# Shaping a minibinder around a repressor's tyrosine

A tyrosine projects from a helix of a transcriptional repressor from Anaerolineaceae, offering a ring to lean against and a hydroxyl for hydrogen bonding. A helical, 89-residue minibinder lies across it and a nearby loop. All structures and binding effects here are computed, not measured.

Target, possibly a single domain: MRTSSISNAILKVLESQDDHLTAKEIYEIMKKTFTAVDTSTIYRALERLVHVGKVSVSDMGGTAVVYELVSKNPHHHLVCEKCHKQITFRNEKVSDFLDSIEKESGFQITTNHLVLFGICPECQKKK

Starting binder: SNEERVQRLIERLLREFRRVLHRGGSTPEGRRRLRRLLRRIVRELRRAGASREDRHFAAMDLRVMVRLFKRRHGGISPREFEDLFRRIE

Here is the predicted structure of the unmutated complex.
Amino acid sequence: MRTSSISNAILKVLESQDDHLTAKEIYEIMKKTFTAVDTSTIYRALERLVHVGKVSVSDMGGTAVVYELVSKNPHHHLVCEKCHKQITFRNEKVSDFLDSIEKESGFQITTNHLVLFGICPECQKKK
Amino acid sequence: SNEERVQRLIERLLREFRRVLHRGGSTPEGRRRLRRLLRRIVRELRRAGASREDRHFAAMDLRVMVRLFKRRHGGISPREFEDLFRRIE
């Protein structure tokens, strides 16, 4: 099985889910199609996709790291530090702000989504 | 089920590793604490009967966590813990 075939399959899985996934979740979906895929193959392909800027990897403060497609208007995440509840949203103003930083600096920003940690309303009530 | 129990255990261990990493991954003492925690992870996953597949995912996710921390803060490397990551697997 060719490496490019695995990378394309990972991209298709991430597209179809329209959210972030762990490497294990990607593996479980891919096993339905590719009986010979193993854990190391998944991580090598993810590493390459992150390196070339097609996939983003994030530590969401909870359990495993998560992967998602890089896009010009990405999902942003709020994560509760106490209960790990997550809120996902899109906001064009964030994209505009990052675009302005690219223009001023000349950098190509490769981590173009926010992962913000805080305390959710339920946990703010503290009990 | 046993699989659910093992998954909850893995989740707790990875959260604790992440917590220690972000509090002290930039210091020699913090890195010593991470080594102790990895040794505990080896023992706990073996005692719980975690499958080889689950252990491999856990070890790889821990490597990625350290790599992400290194990219932001420098100093630490997954290579420092490779002996322990392999023991988890």
């Amino acid at each position: 099985m060719r490496t490019s075939s695995i990378s394309n399959a990972i991209l298709k899985v991430l597209e179809s889910q329209d959210d972030h996934l762990t490497a294990k979740e990607i593996y479980e979906i891919m096993k339905k199609t590719f009986t010979a895929v193993d854990t190391s193959t998944i991580y090598r392909a993810l590493e390459r996709l992150v390196h070339v800027g097609k996939v983003s990897v994030s530590d969401m403060g909870g359990t495993a790291v998560v992967y998602e497609l890089v896009s010009k208007n990405p999902h942003h995440h709020l994560v509760c530090e106490k209960c790990h509840k997550q809120i996902t949203f899109r906001n064009e103003k964030v994209s505009d702000f990052l675009d302005s930083i690219e223009k001023e600096s000349g950098f190509q920003i490769t981590t173009n989504h926010l992962v913000l940690f805080g305390i959710c309303p339920e946990c703010q009530k503290k009990k | 089920s046993n699989e659910e129990r093992v998954q909850r255990l893995i989740e707790r261990l990875l959260r604790e590793f992440r917590r220690v990493l972000h509090r002290g991954g930039s210091t020699p003492e913090g890195r010593r604490r991470l080594r102790r925690l990895l040794r505990r992870i080896v023992r706990e996953l073996r005692r719980a009967g975690a499958s080889r597949e689950d252990r491999h995912f856990a070890a790889m996710d821990l490597r990625v966590m350290v790599r992400l921390f290194k990219r932001r803060h420098g100093g630490i490397s997954p290579r420092e813990f490779e002996d322990l990551f392999r023991r988890i697997e």

Changes are always in the binder, and target residues are labelled as such. Each design is compared with the parent, the best design so far.

## R18K+F57N

In the R18K+F57N variant, predicted recognition of the target is far poorer than in the parent. R18, on helix 1, forms a salt bridge with target D59, while F57, on helix 3, rests against target A23, K24, Y27, T39 and Y43. The variant cannot be placed reliably. Lysine keeps the charge, so replacing the ring with a small polar amide is the likelier cause.

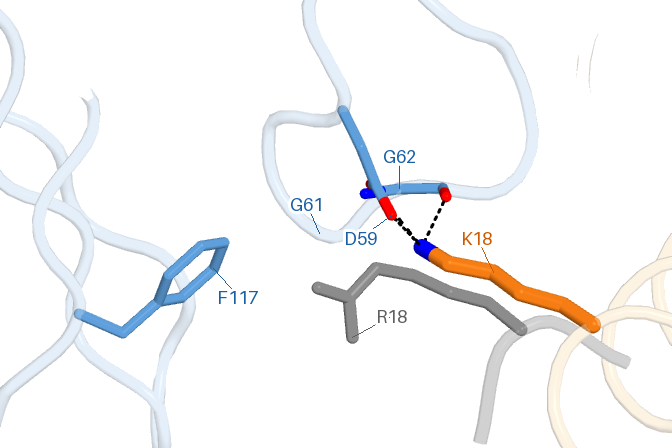
R18K near target D59, G61 and G62, with the old side chain gray, the new one orange and target residues blue. These views use one predicted model apiece and draw its polar contacts as dashes; the description keeps to bonds found in a majority of the models.

## E11R+D61S

Introduce E11R+D61S and predicted binding declines. R11 reaches target T63, but on helix 3 the short serine gives up D61's hydrogen bond to target Y43 and only grazes A64. That loss may outweigh the gain.

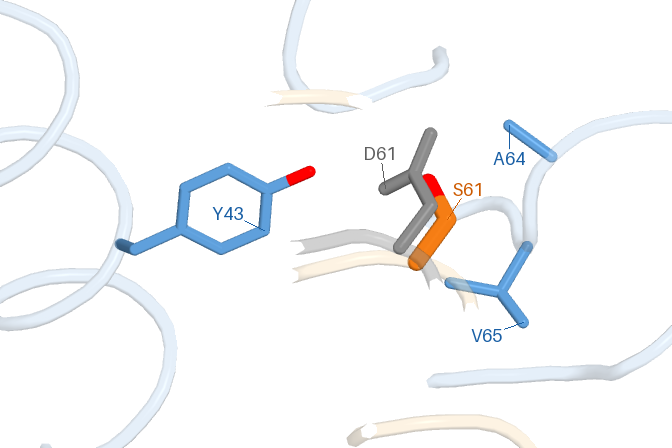
D61S beside target Y43, A64 and V65.

## H56Q+I76V

For H56Q+I76V, computed binding is up. Glutamine, like histidine, touches target T39, and binder V64 gains contact with target Y43. Loop position 76 stays off the interface. A flexible amide may suit the threonine's hydroxyl, though neither change is isolated. Both pass into the new parent.

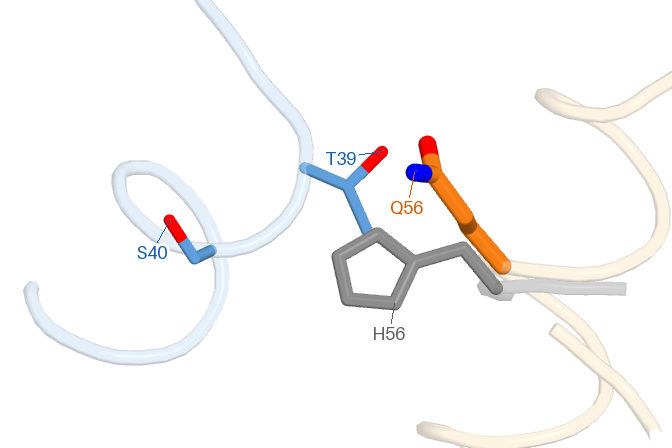
H56Q with target T39 and S40.

## F57L+L68M

The F57L+L68M variant is predicted to recognize the target about as well as the parent, which stays. The smaller leucine retains only target K24 and T39, while M68 extends along the target's strand from V57 to S58. The ring appears replaceable by another hydrophobic group.

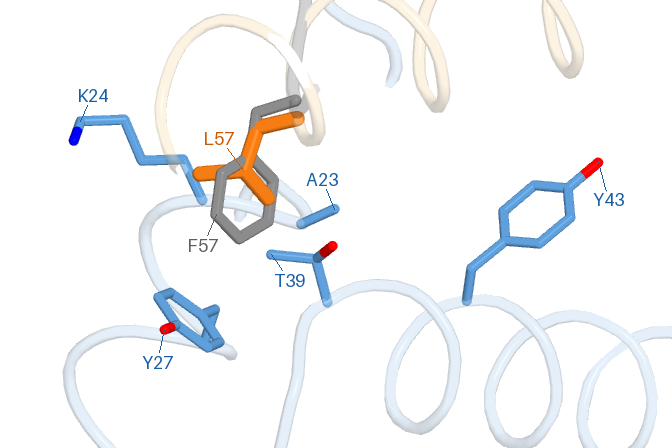
F57L among target A23, K24, Y27, T39 and Y43.

## E53L+F57Y

E53L+F57Y brings a steep decline in predicted binding. L53 still touches target Y27 but cannot keep glutamate's hydrogen bond to it. Y57 has the same neighbors as phenylalanine, so any cost of its added hydroxyl is not evident from the contacts.

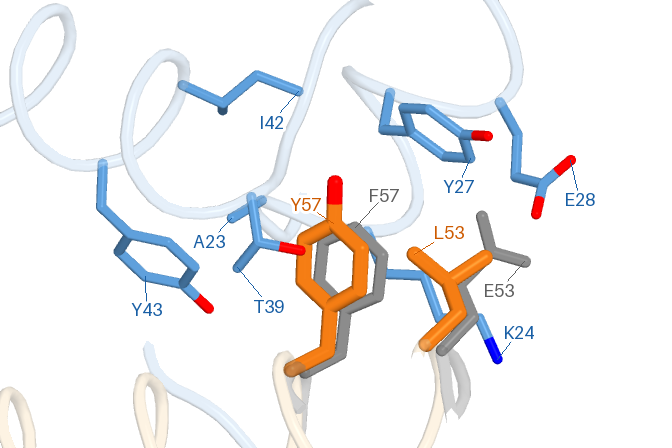
E53L and F57Y near target K24, Y27, T39 and Y43.

## Q56R+V64E+S77D

With Q56R+V64E+S77D, modelled binding is down. R56 trades target T39 for a backbone hydrogen bond with Y43. E64 loses that tyrosine and puts a charge against hydrophobic target V65, while D77 makes no lasting contact. Binder R67's salt bridge to target E47 and E53's hydrogen bond also disappear, so several causes are possible.

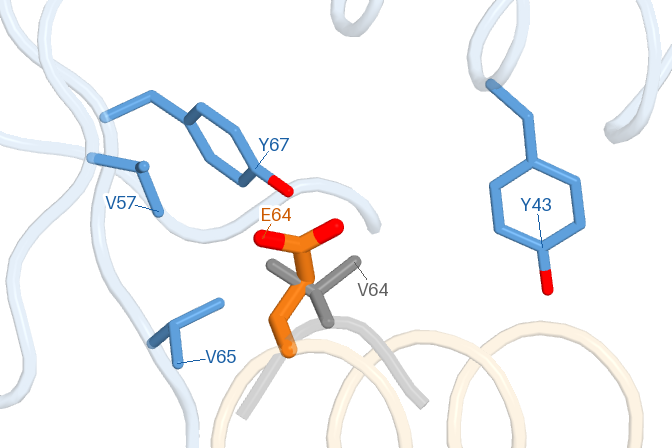
V64E beside target Y43 and V65.

## R19Y+M65F

In the R19Y+M65F variant, predicted recognition roughly equals the parent's. Position 19 stays clear of the target. F65 settles against target D59, A64 and V65, a loop that methionine only brushes, but binder V64 loses target Y43. Neither change is kept.

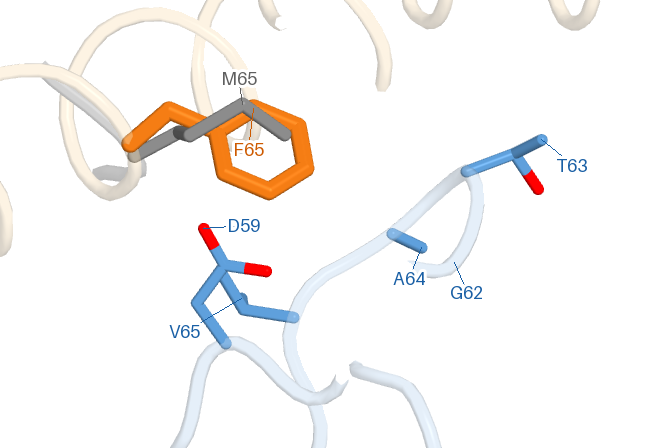
M65F against target D59, A64 and V65.

## F57Y+M65Y

Introduce F57Y+M65Y and expected binding falls. Y65 adds a hydrogen bond to the backbone of target T63, and Y57 keeps the old ring's contacts. As in the earlier F57Y design, E53's bond to target Y27 is absent, hinting that the extra hydroxyl fits poorly here.

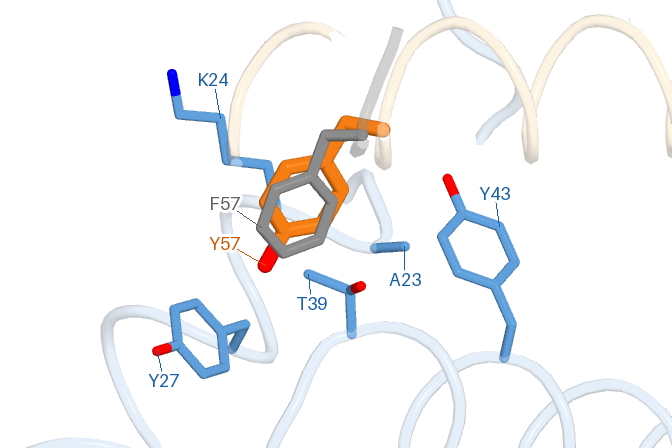
F57Y amid target A23, K24, Y27, T39 and Y43.

## D54S+R71V

For D54S+R71V, computed binding is essentially flat, and the parent stands. Serine gives up D54's salt bridge with target K24, and position 71 has no lasting contact either way. The charge pair seems to contribute little, as is common where water competes.

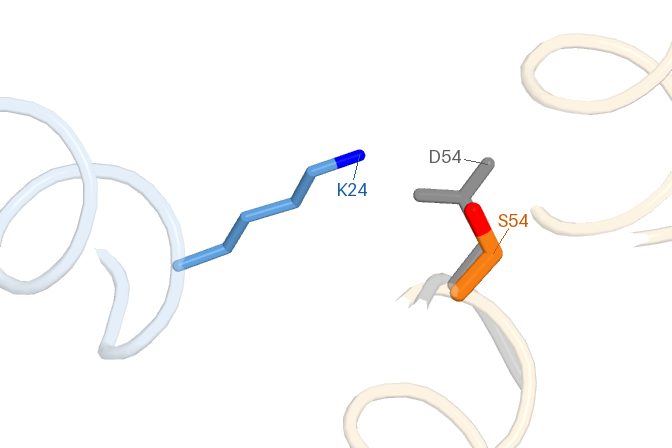
D54S opposite target K24.

## F57L+M60F+V64T

The F57L+M60F+V64T variant improves on the parent's predicted recognition. Where M60 touches only target Y43, F60 also reaches A23, L46, E47 and Y67. L57 and T64 both let go of that Y43, and E53 loses its hydrogen bond. The broad nonpolar ring at 60 plausibly fills the space better, though its effect is not isolated. All three changes carry forward.

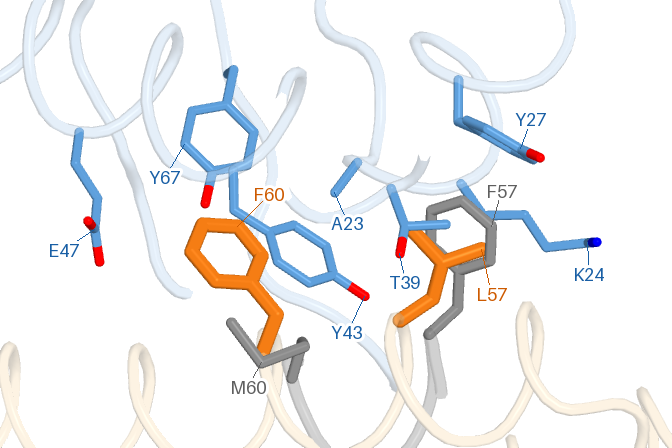
F57L and M60F with target A23, Y27, Y43, E47 and Y67.

## Q56L+M65Y

Q56L+M65Y produces no clear shift in predicted binding and is set aside. Leucine replaces Q56's hydrogen bond to target T39 with nonpolar contact. Y65 lies against target D59 and V65, but binder L14 and E53 lose contacts. Again, a ring at 65 brings no evident benefit.

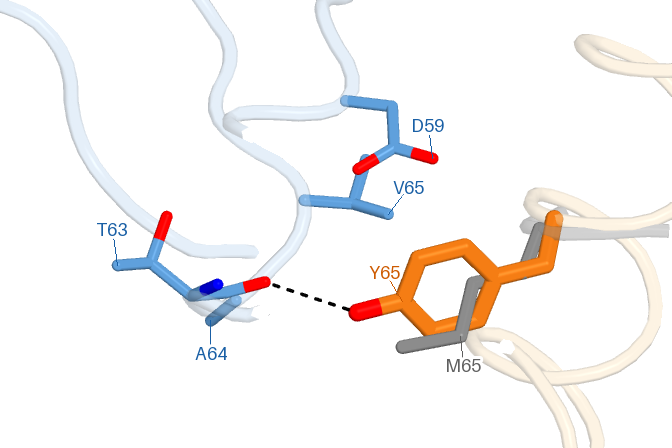
M65Y near target D59, T63 and V65.

## R18S+E53I+L68I

With R18S+E53I+L68I, modelled binding is about level, leaving the parent in place. S18 forfeits the salt bridge to target D59, I53 keeps target Y27 but not T39, and I68 shifts from target V65 toward D59. Tolerance of serine at 18 strengthens the suspicion that F57N harmed the first design.

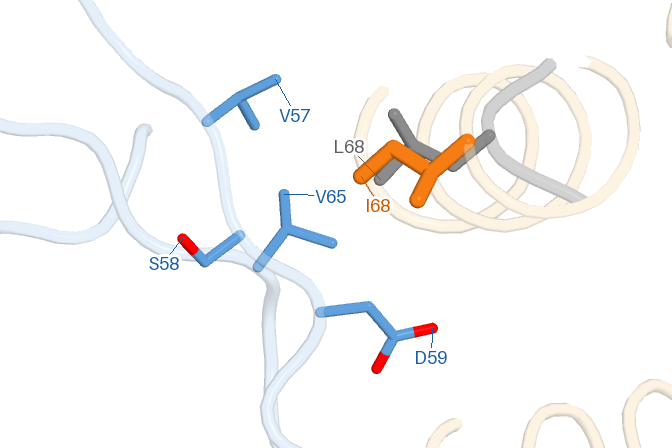
L68I along target V57, S58, D59 and V65.

## D54W+L57F+A58V+D61N

In the D54W+L57F+A58V+D61N variant, predicted recognition is improved. W54 replaces the salt bridge by lying against target K24, whose long hydrocarbon stem suits an aromatic ring. The restored F57 meets target A23 and K24, while V58 stays off the interface. Unlike the now loosely engaged D61, N61 touches target A64 and hydrogen-bonds to the V65 backbone, perhaps because an amide can donate as well as accept. The four changes together define the new parent.

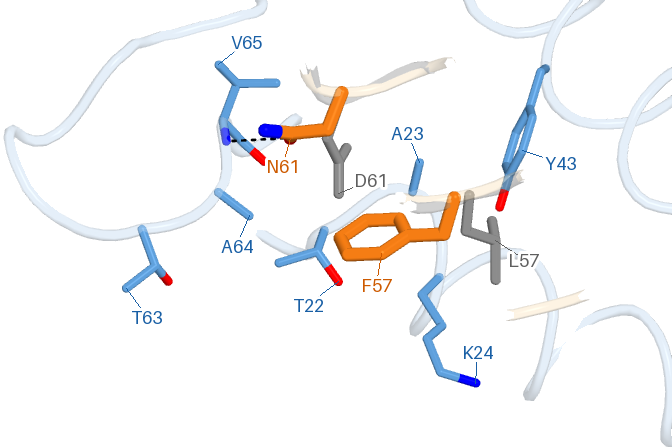
L57F and D61N near target A23, K24, A64 and V65.

## E53V+F57L+F60Y

Introduce E53V+F57L+F60Y and predicted binding drops sharply. V53 loses the hydrogen bond to target Y27 that this parent has regained. L57 adds contact with target Y43, and Y60 hydrogen-bonds to target Y67. Since earlier designs tolerate L57 and a hydrophobic residue at 53, the hydroxyl at 60 is the main suspect, despite its new bond.

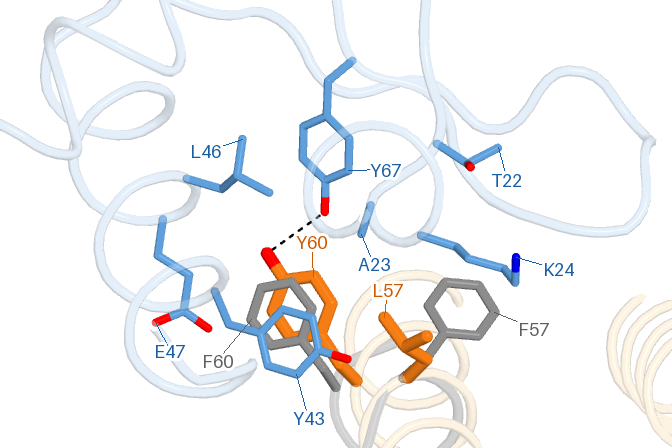
F57L and F60Y with target A23, Y43, E47 and Y67.

## E53R+F60Y+N61R

For E53R+F60Y+N61R, computed binding is far down, and no dependable arrangement emerges. Long, positive arginines replace the hydrogen-bond partners of target Y27 and V65, and position 60 again carries a hydroxyl. Crowding or charge may be responsible.

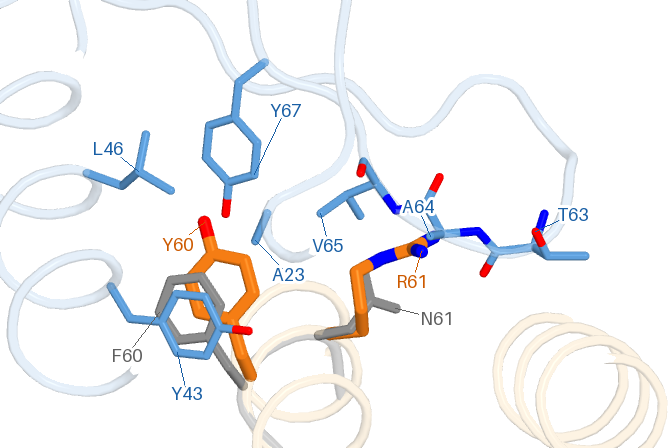
F60Y and N61R laid onto the parent's pose, near target Y43, V65 and Y67.

## E53A+F60H+L68I

The E53A+F60H+L68I variant has poorer predicted recognition than the parent. A53 is too short to reach target Y27. H60 hydrogen-bonds to target Y67 but loses A23, and binder R67's salt bridge breaks. I68's wider contact with the target's strand and loop does not compensate. A smaller, polar ring seems a poor substitute for phenylalanine.

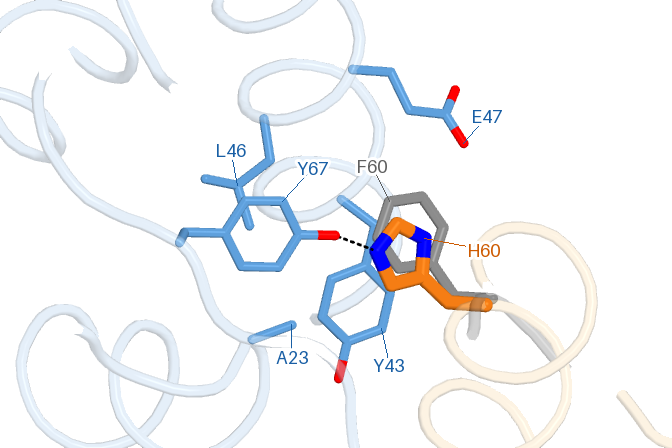
F60H among target A23, Y43, E47 and Y67.

## F60K+N61Y+R67H

F60K+N61Y+R67H gives a large decline in predicted binding, with no trustworthy placement on the target. The changes remove the ring against target Y43, the amide bonded to the V65 backbone and the arginine paired with E47. Their separate costs cannot be told apart.

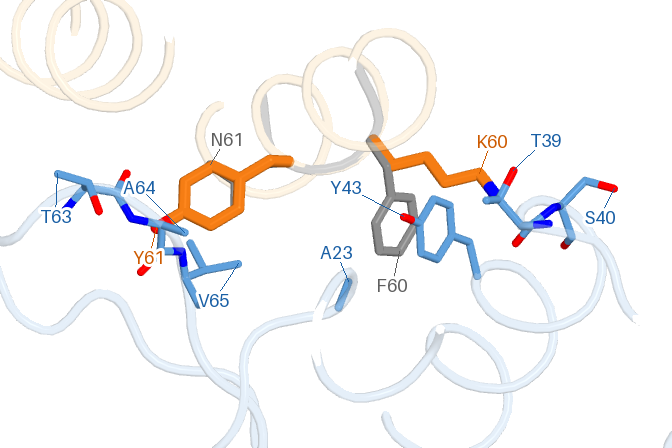
F60K and N61Y laid onto the parent's pose, near target A23, Y43, A64 and V65.

## Q56I+F60K

With Q56I+F60K, expected binding is far down. I56 touches target T39 without a hydrogen bond, much like the tolerated leucine. K60 forms a salt bridge with target E47, but loses A23, and binder R67's own bridge vanishes. The lysine apparently sacrifices nonpolar surface merely to swap one charge pair for another.

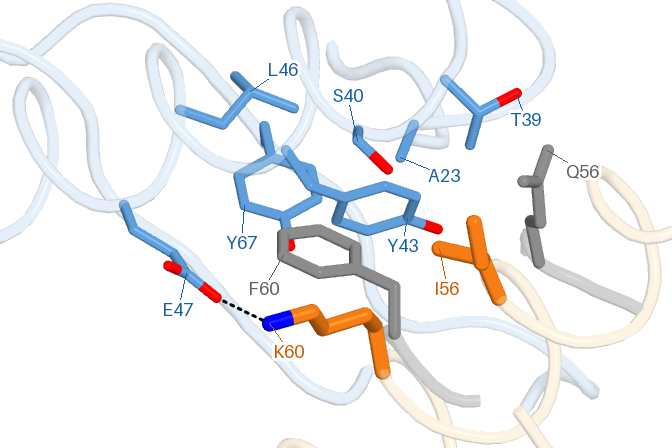
Q56I and F60K with target A23, T39, Y43 and E47.

## What the predictions favor

The best design is the one made by D54W+L57F+A58V+D61N, and its predicted binding is far better than the starting binder's. Overall it carries D54W+H56Q+A58V+M60F+D61N+V64T+I76V.

Final binder: SNEERVQRLIERLLREFRRVLHRGGSTPEGRRRLRRLLRRIVRELRRAGASREWRQFVAFNLRTMVRLFKRRHGGVSPREFEDLFRRIE

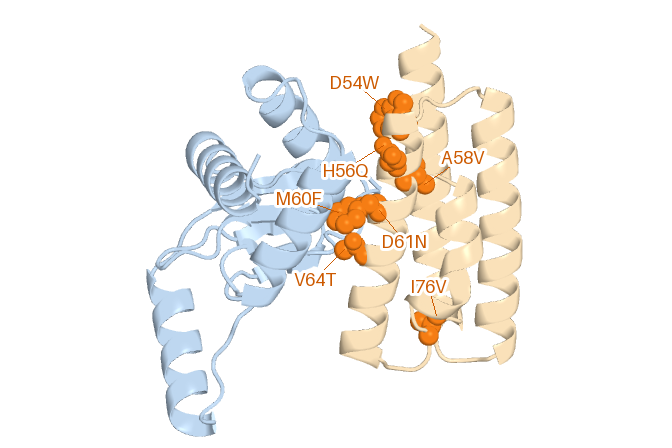
The final complex, with the target pale blue, the binder pale orange and side chains that differ from the start as orange spheres.

The predictions favor a hydrophobic core on binder helix 3: phenylalanine at 60 against target A23, Y43 and E47, and phenylalanine or leucine at 57 beside target K24. The best design adds tryptophan at 54 along that lysine and leucine at 68 against target V57.

Around this core, the favored polar partners are asparagine at 61 for the target V65 backbone and arginine at 67 for target E47. Binder Q56 and E53 hydrogen-bond to target T39 and Y27, although hydrophobic replacements are sometimes tolerated. The salt bridges from 18 and 54 appear dispensable, and rings at 65 show no advantage.

Because the changes come in groups, individual roles remain inferences. Even so, every design with tyrosine, histidine or lysine at 60, or with tyrosine or asparagine at 57, is predicted to bind less well. Avoid polar groups at these two positions, even when they offer a new hydrogen bond or salt bridge.